Biochemist: The target is the ribosome-associated translation inhibitor RaiA from the Microgenomates group: MQVQFVSKKHAIPDAVKAFVITKLEKLQKISQSSMQRIEVIVSRAQRKKSSTSEVVVELVADVQHKRVAFKEMGQNLYQSFYRVFEKVESAVARRKKIARPRISRLKKVVEEIEE

The starting nanobody, numbered sequentially like the target, is: DVQLVESGGGLVQAGGSLRVSCAASGRTSSIDAVGWFRQAPGKEREFVAAITWRLSFTYYADSVKGRFTISRDSAKNTVYLQMNSLKPEDTAVYYCAAMSFYRSRRGPGFPFFNYWGQGTQVTVSS

Modelled complex:
């Protein structure tokens, strides 16, 4: 599994990269589909109506010879990554016909991390 | 619970090599990744390298890439850090840490590693 990290106006700490790689391994074991040429792109959204920018995370990969993308944003890097992986897990669950990821669980995770 | 014990630290001259080990015990089936961190005096703890538990995917900090190799012996539940071309700047206490999604409904703790060893001293002399 090859993962390329792309930082656009927002740094990606090494511990976050290790977390992403570990999450992708776990998803690869659950999924029968191998994700290849994985790009993880982190940037900031330029919001004109707000004094704050959001952190955008995009995960792009080849799955079964198709280029797919998952994109989310949040108030910080951790929230954005948890949201993107919720989308990925939902897509894997739909293919494997297992329970969908829970939005309430994501809110709990974000609150505990920000504590 | 997971317990981690580091060993193999010591004194080595610049340009030399050293291998440190991390032995995992307890609920080792719950481990998702193991990493090495280091902390030099007066500095914050920094990431060195990590290896995923099942497929052995690796990630290295830029400062050690090409000099350090992380590896795993699944039969012994042991992770190694082979450190080559050592520099005085590599002097630090080296900590083994484990990431486990099973232990926390929220995912791993900050900075995503929720189990830690006691550390082993590595000293690189000029």
């Amino acid at each position: 599994m090859q993962v390329q990290f792309v930082s656009k106006k927002h740094a990606i700490p090494d511990a976050v990269k290790a977390f992403v790689i570990t999450k992708l391994e776990k998803l690869q074991k659950i999924s029968q589909s191998s994700m290849q040429r994985i790009e993880v792109i982190v940037s900031r959204a330029q919001r004109k109506k707000s004094s704050t920018s959001e952190v955008v995370v995009e995960l792009v990969a080849d799955v079964q010879h198709k280029r797919v993308a998952f994109k989310e944003m949040g108030q910080n890097l951790y929230q954005s990554f948890y949201r993107v992986f919720e989308k990925v897990e939902s897509a894997v669950a739909r293919r494997k016909k297992i329970a969908r990821p829970r939005i309430s669980r994501l809110k709990k995770v974000v609150e505990e991390i920000e504590e | 619970d997971v317990q981690l014990v580091e060993s193999g630290g010591g004194l080595v001259q610049a340009g030399g090599s050293l291998r440190v080990s991390c032995a995992a015990s307890g609920r080792t089936s719950s481990i998702d990744a193991v990493g090495w961190f280091r902390q030099a005096p007066g500095k914050e703890r920094e990431f060195v390298a990590a290896i995923t538990w099942r497929l052995s995917f690796t990630y290295y900090a830029d400062s050690v890439k090409g000099r350090f190799t992380i590896s795993r012996d699944s039969a012994k539940n042991t992770v190694y850090l082979q450190m080559n071309s050592l520099k005085p700047e590599d002097t630090a206490v080296y900590y083994c840490a484990a990431m486990s999604f099973y232990r926390s409904r929220r995912g791993p703790g900050f900075p995503f590693f929720n189990y830690w060893g006691q550390g082993t001293q590595v000293t690189v002399s000029s």

Structural biologist: All structures here are computed, and each effect reflects how a prediction rates the interface, with nothing measured.

Biochemist: What happens when the nanobody takes Y59L, M99S, P108A and F112W together?

Structural biologist: Predicted affinity falls sharply, and no reliable binding pose emerges. In the parent, Y59 in CDR2 hydrogen-bonds to target D14 and K17, which leucine's side chain cannot do. In CDR3, M99 rests on target F19 and T22, F112 meets V16, F19 and Y78, and P108 makes no lasting contact. No single mutation can be blamed.

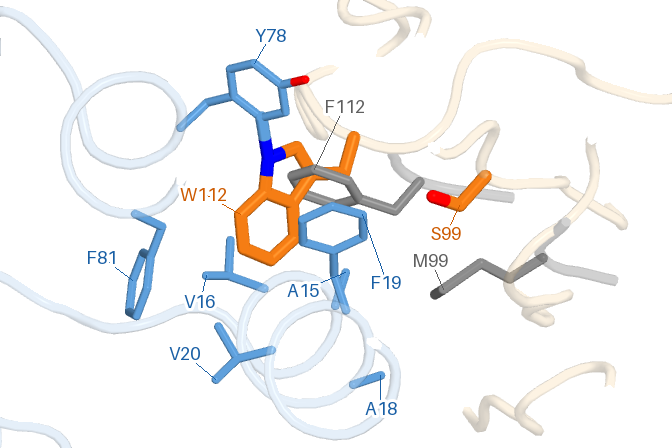
F112W and M99S near target V16, F19 and Y78, with old side chains gray, new ones orange and target residues blue. Only one of the repeated predictions is pictured each time, with dashes for its possible hydrogen bonds; only those that persist from model to model count as bonds in the text.

Biochemist: And F112W alone?

Structural biologist: This mutant is expected to be a weaker binder. Tryptophan reaches the same target residues as phenylalanine, V16, F19 and Y78, so no lost contact explains it. The larger ring may fit that hydrophobic patch less comfortably.

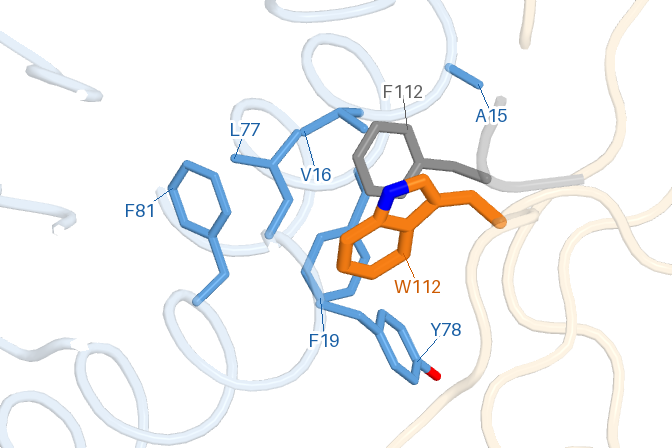
F112W beside target V16, F19 and Y78, with the old binder laid onto the new pose.

Biochemist: What about P111D, next door in CDR3?

Structural biologist: Predicted affinity rises, and this mutant becomes the parent. The proline only grazes target A15, and the aspartate has no persistent partner, so the contacts don't account for the gain. Replacing a rigid proline might let the loop settle differently.

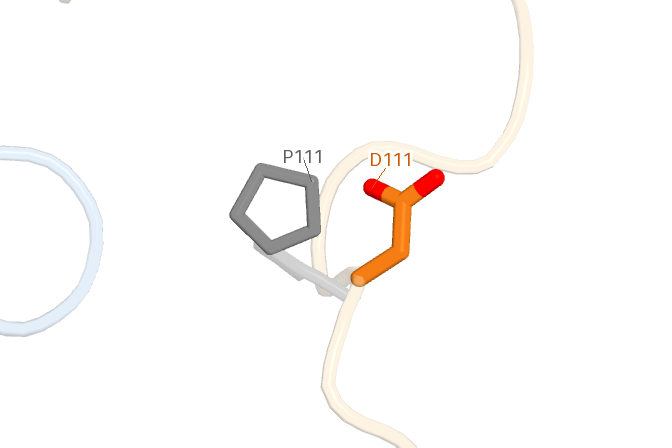
P111D, with the old binder laid onto the new pose and no target residue close enough to draw.

Biochemist: How does M99F fare on that background?

Structural biologist: It is expected to be a much weaker binder, with no trustworthy placement on the target. Methionine lies against target F19 and T22 and can bend to fit them. A rigid ring is also hydrophobic, but probably has the wrong shape for this space.

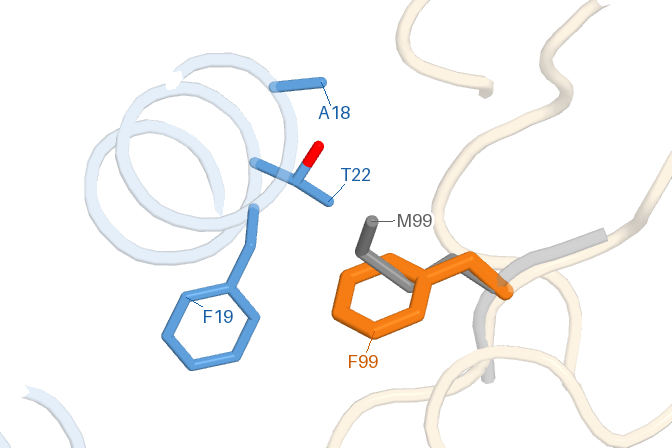
M99F near target A18, F19 and T22, with the mutant laid onto the parent's pose.

Biochemist: F101Y adds just a hydroxyl to CDR3. What does that do?

Structural biologist: Predicted affinity drops steeply, and the complex becomes uncertain. The parent's F101 nestles among target F19, T22, K23 and K26. Lysines offer greasy stems as well as charged tips, so I suspect this is a nonpolar site with little room for a hydroxyl.

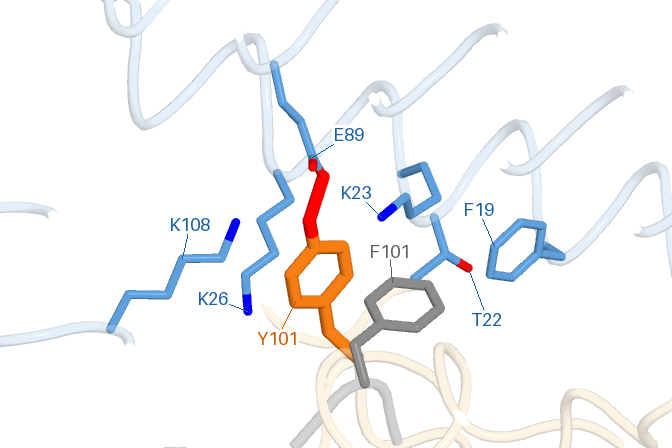
F101Y among target F19, T22, K23 and K26.

Biochemist: What do R54F, L55I and Y59R in CDR2 do, combined with F113W in CDR3?

Structural biologist: The prediction is for a far weaker binder, without a dependable pose. In the parent, R54 leans on target K29, L55 contacts E25, and F113 brushes A15 and A18. Y59 lies against target D14, K17 and I21, hydrogen-bonding to the first two. Arginine there might suit D14 yet repel K17, though its effect can't be separated from the rest.

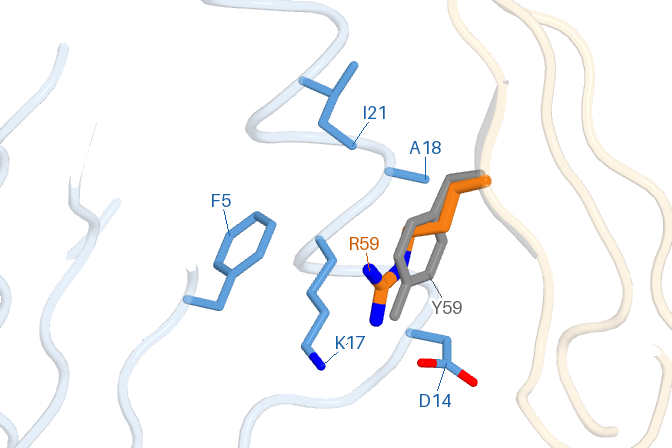
Y59R near target D14, K17 and I21, with the mutant laid onto the parent's pose.

Biochemist: How about W53R in CDR2 with F101L, R105K and F112P in CDR3?

Structural biologist: This one is expected to be a stronger binder, and all four mutations pass into the new parent. L101 keeps phenylalanine's partners, target F19, T22, K23 and K26. P112 sits on target A15 and F19, giving up V16 and Y78. Position 53 still only skims target E25, while position 105 loses a backbone hydrogen bond to Y82 and just reaches Y78.

The pose also shifts, bringing binder M99 onto target A18, R106 onto Y78 and F110 onto V16. Compact side chains may let CDR3 seat better, but no mutation earns individual credit.

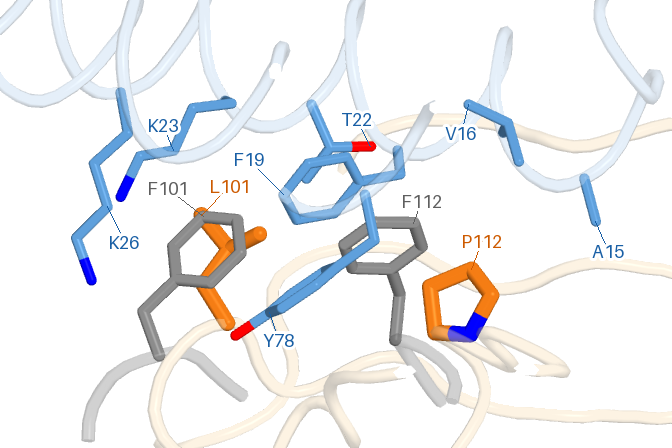
F101L and F112P against target A15, F19, T22, K23 and K26.

Biochemist: What comes of L55Y in CDR2?

Structural biologist: Predicted affinity holds about level, so the parent stays. Like leucine, tyrosine lies against target E25 and hydrogen-bonds to it through the backbone, a bond that needs no particular side chain. Binder R106 loses target Y78 and F110 loses V16, at no evident net cost.

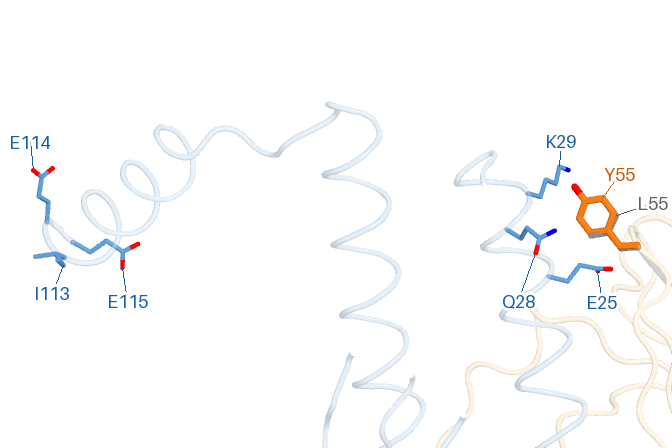
L55Y near target E25, Q28 and K29.

Biochemist: And a negative charge there, L55D?

Structural biologist: It is expected to bind about as well as the parent, which keeps its leucine. The backbone bond to target E25 survives. Aspartate gains a salt bridge to target K29 but sits near the like charge of E25, and those effects may cancel. Binder F110 again slips off target V16.

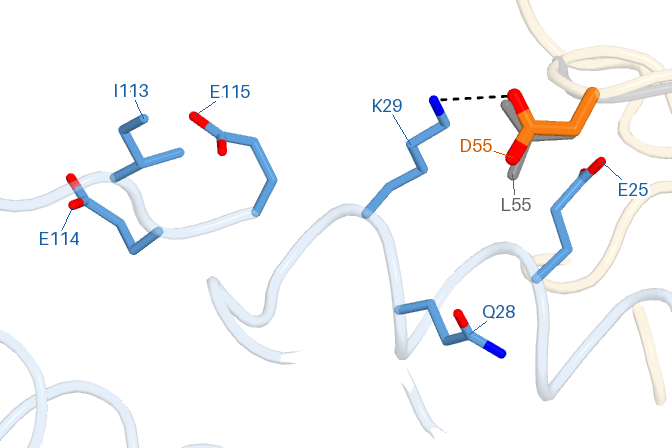
L55D near target E25 and K29.

Biochemist: Suppose L55R comes with R106Y, F110P and F113E.

Structural biologist: Predicted affinity plunges, and no convincing pose remains. In the parent, L55 meets target E25, R106 meets Y78, F110 covers V16, F19 and Y78, and F113 rests on A15 and A18. Removing both phenylalanines and putting a charge beside those alanines plausibly spoils the hydrophobic contact, although neither change is isolated.

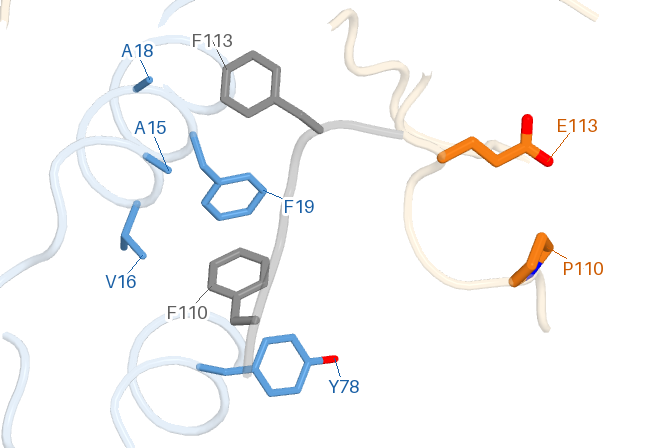
F110P and F113E near target A15, V16, A18, F19 and Y78, with the mutant laid onto the parent's pose.

Biochemist: What is the effect of A33V in CDR1?

Structural biologist: A much weaker binder is expected, with no well-defined docking position. Alanine's methyl group sits directly against target T22. Valine adds only two carbons, so the likely reading is that the surfaces meet too closely here for a branched side chain.

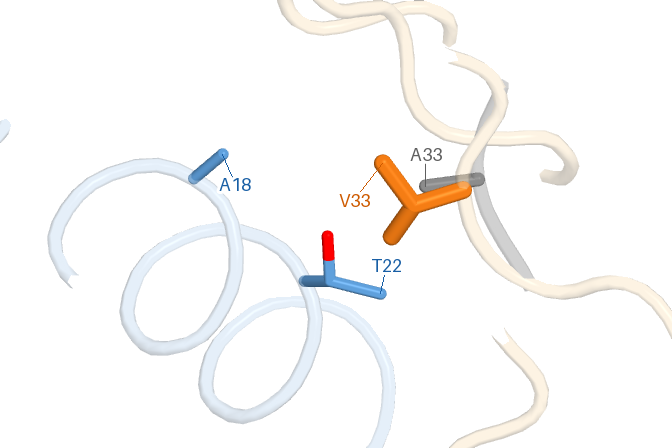
A33V near target A18 and T22, with the mutant laid onto the parent's pose.

Biochemist: Back in CDR3, what does P112G do?

Structural biologist: Predicted affinity falls. Proline's ring presses on target A15 and F19, whereas glycine hardly reaches F19. Binder M99 also loses target A18, and R106 loses Y78. Proline probably supplies both a small nonpolar surface and stiffness that positions the loop.

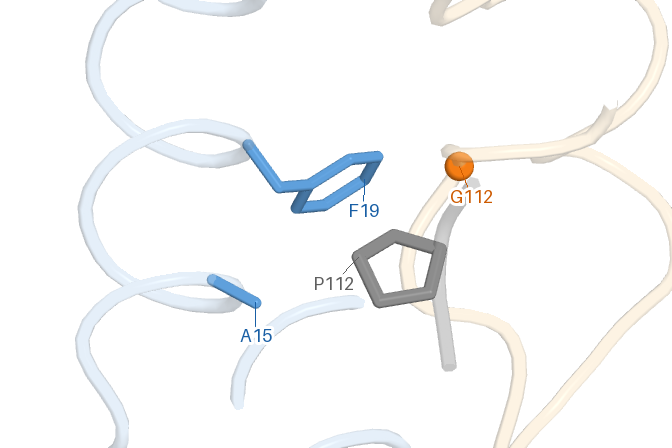
P112G beside target A15 and F19.

Biochemist: What about T52N, L55Y and Y59N in CDR2, plus R106Y?

Structural biologist: That mutant is expected to be a far weaker binder. N52 keeps target T22 and a hydrogen bond to E25, but no longer nestles against E25. Y55 touches E25 without the backbone bond. N59 loses tyrosine's hydrogen bonds and its contact with target I21, scarcely reaching D14 and K17.

Y106 trades target Y78 for F19 and Y82, while binder A33 loses T22, and F47 and F113 lose A18. L55Y alone makes little difference, which points to the other mutations or their combination.

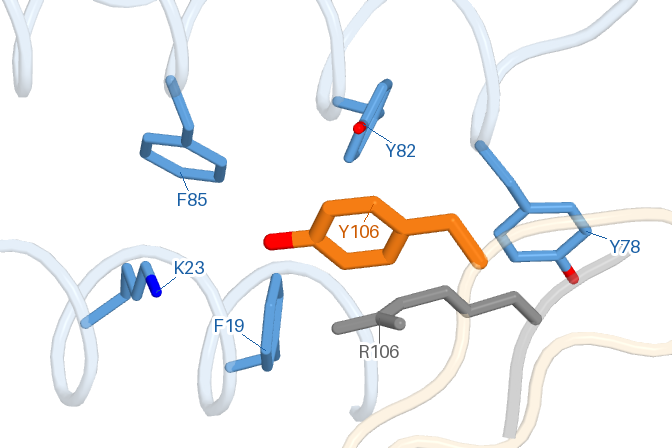
R106Y near target F19, Y78 and Y82.

Biochemist: How do D32V and A33F in CDR1 fare with R53V and F57W in CDR2?

Structural biologist: Predicted affinity is far lower, and the pose is unresolved. Valine cannot form D32's salt bridge to target K26. In the parent, R53 has only a glancing contact with target E25, and F57 lies on M1 and E25. Given A33V, crowding of target T22 by F33 is a reasonable suspect, but unproven.

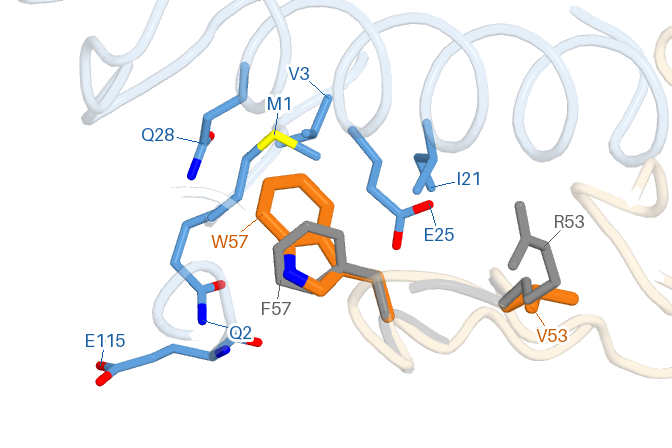
F57W and R53V near target M1, I21 and E25, with the mutant laid onto the parent's pose.

Biochemist: And L55E with L101F, R106G and F113D?

Structural biologist: Here the expectation is a much weaker binder, lacking a credible pose. Glutamate replaces a leucine beside acidic target E25, and glycine removes the side chain resting on Y78. Aspartate puts a charge where F113 covers target A15 and A18, which may be costly. Phenylalanine at 101 fits against target F19, T22, K23 and K26 in earlier parents, so this doesn't show that leucine is essential.

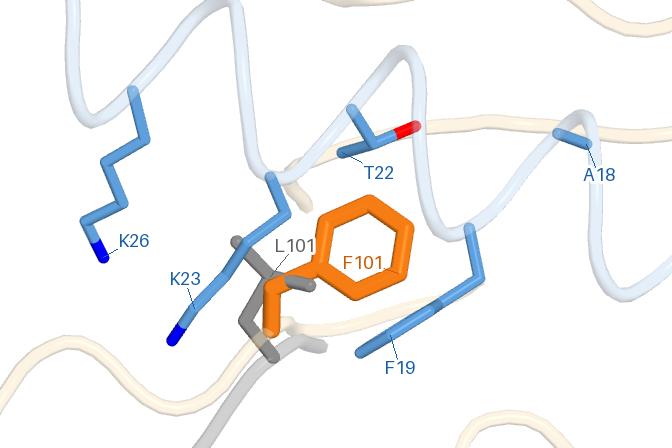
L101F near target F19, T22, K23 and K26, with the mutant laid onto the parent's pose.

Biochemist: Which design comes out best overall?

Structural biologist: The one carrying W53R, F101L, R105K, P111D and F112P. Its predicted affinity is far above the start's, though the modelled interface is only moderately certain. Its sequence is: DVQLVESGGGLVQAGGSLRVSCAASGRTSSIDAVGWFRQAPGKEREFVAAITRRLSFTYYADSVKGRFTISRDSAKNTVYLQMNSLKPEDTAVYYCAAMSLYRSKRGPGFDPFNYWGQGTQVTVSS

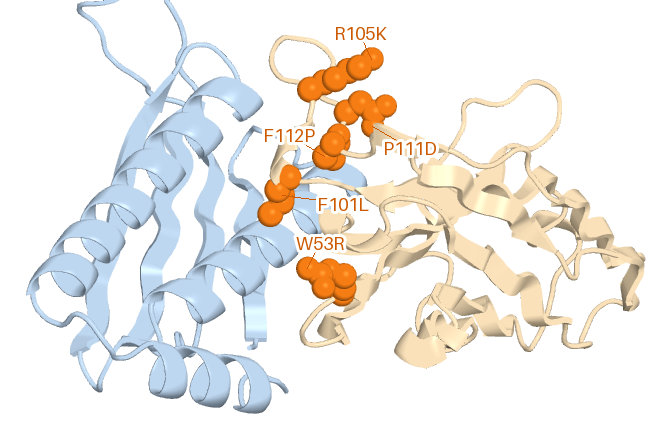
The final complex, with the target pale blue, the binder pale orange and side chains that differ from the start as orange spheres.

Biochemist: So what does this target want from a binder?

Structural biologist: The predictions favor closely fitted nonpolar side chains over the helical surface formed by target A15, V16, A18, F19, T22 and Y78. That means a tiny alanine at binder 33, a flexible methionine at 99, leucine or phenylalanine at 101 and a compact proline at 112. Phenylalanines at 110 and 113 and at framework positions 37 and 47 complete the cover, though none is tested alone.

Around that patch, the best model keeps polar links from binder D32 to target K26, Y59 to D14 and K17, and T52 and the backbone of 55 to E25. Position 55 accepts leucine, tyrosine or aspartate, and aspartate is preferred to proline at 111 for unclear reasons.

The predictions argue against extra bulk at binder 33 and 99, a hydroxyl at 101, and tryptophan or glycine at 112. Replacing Y59 or putting a charge at 113 also looks risky, although that evidence comes only from combined mutations.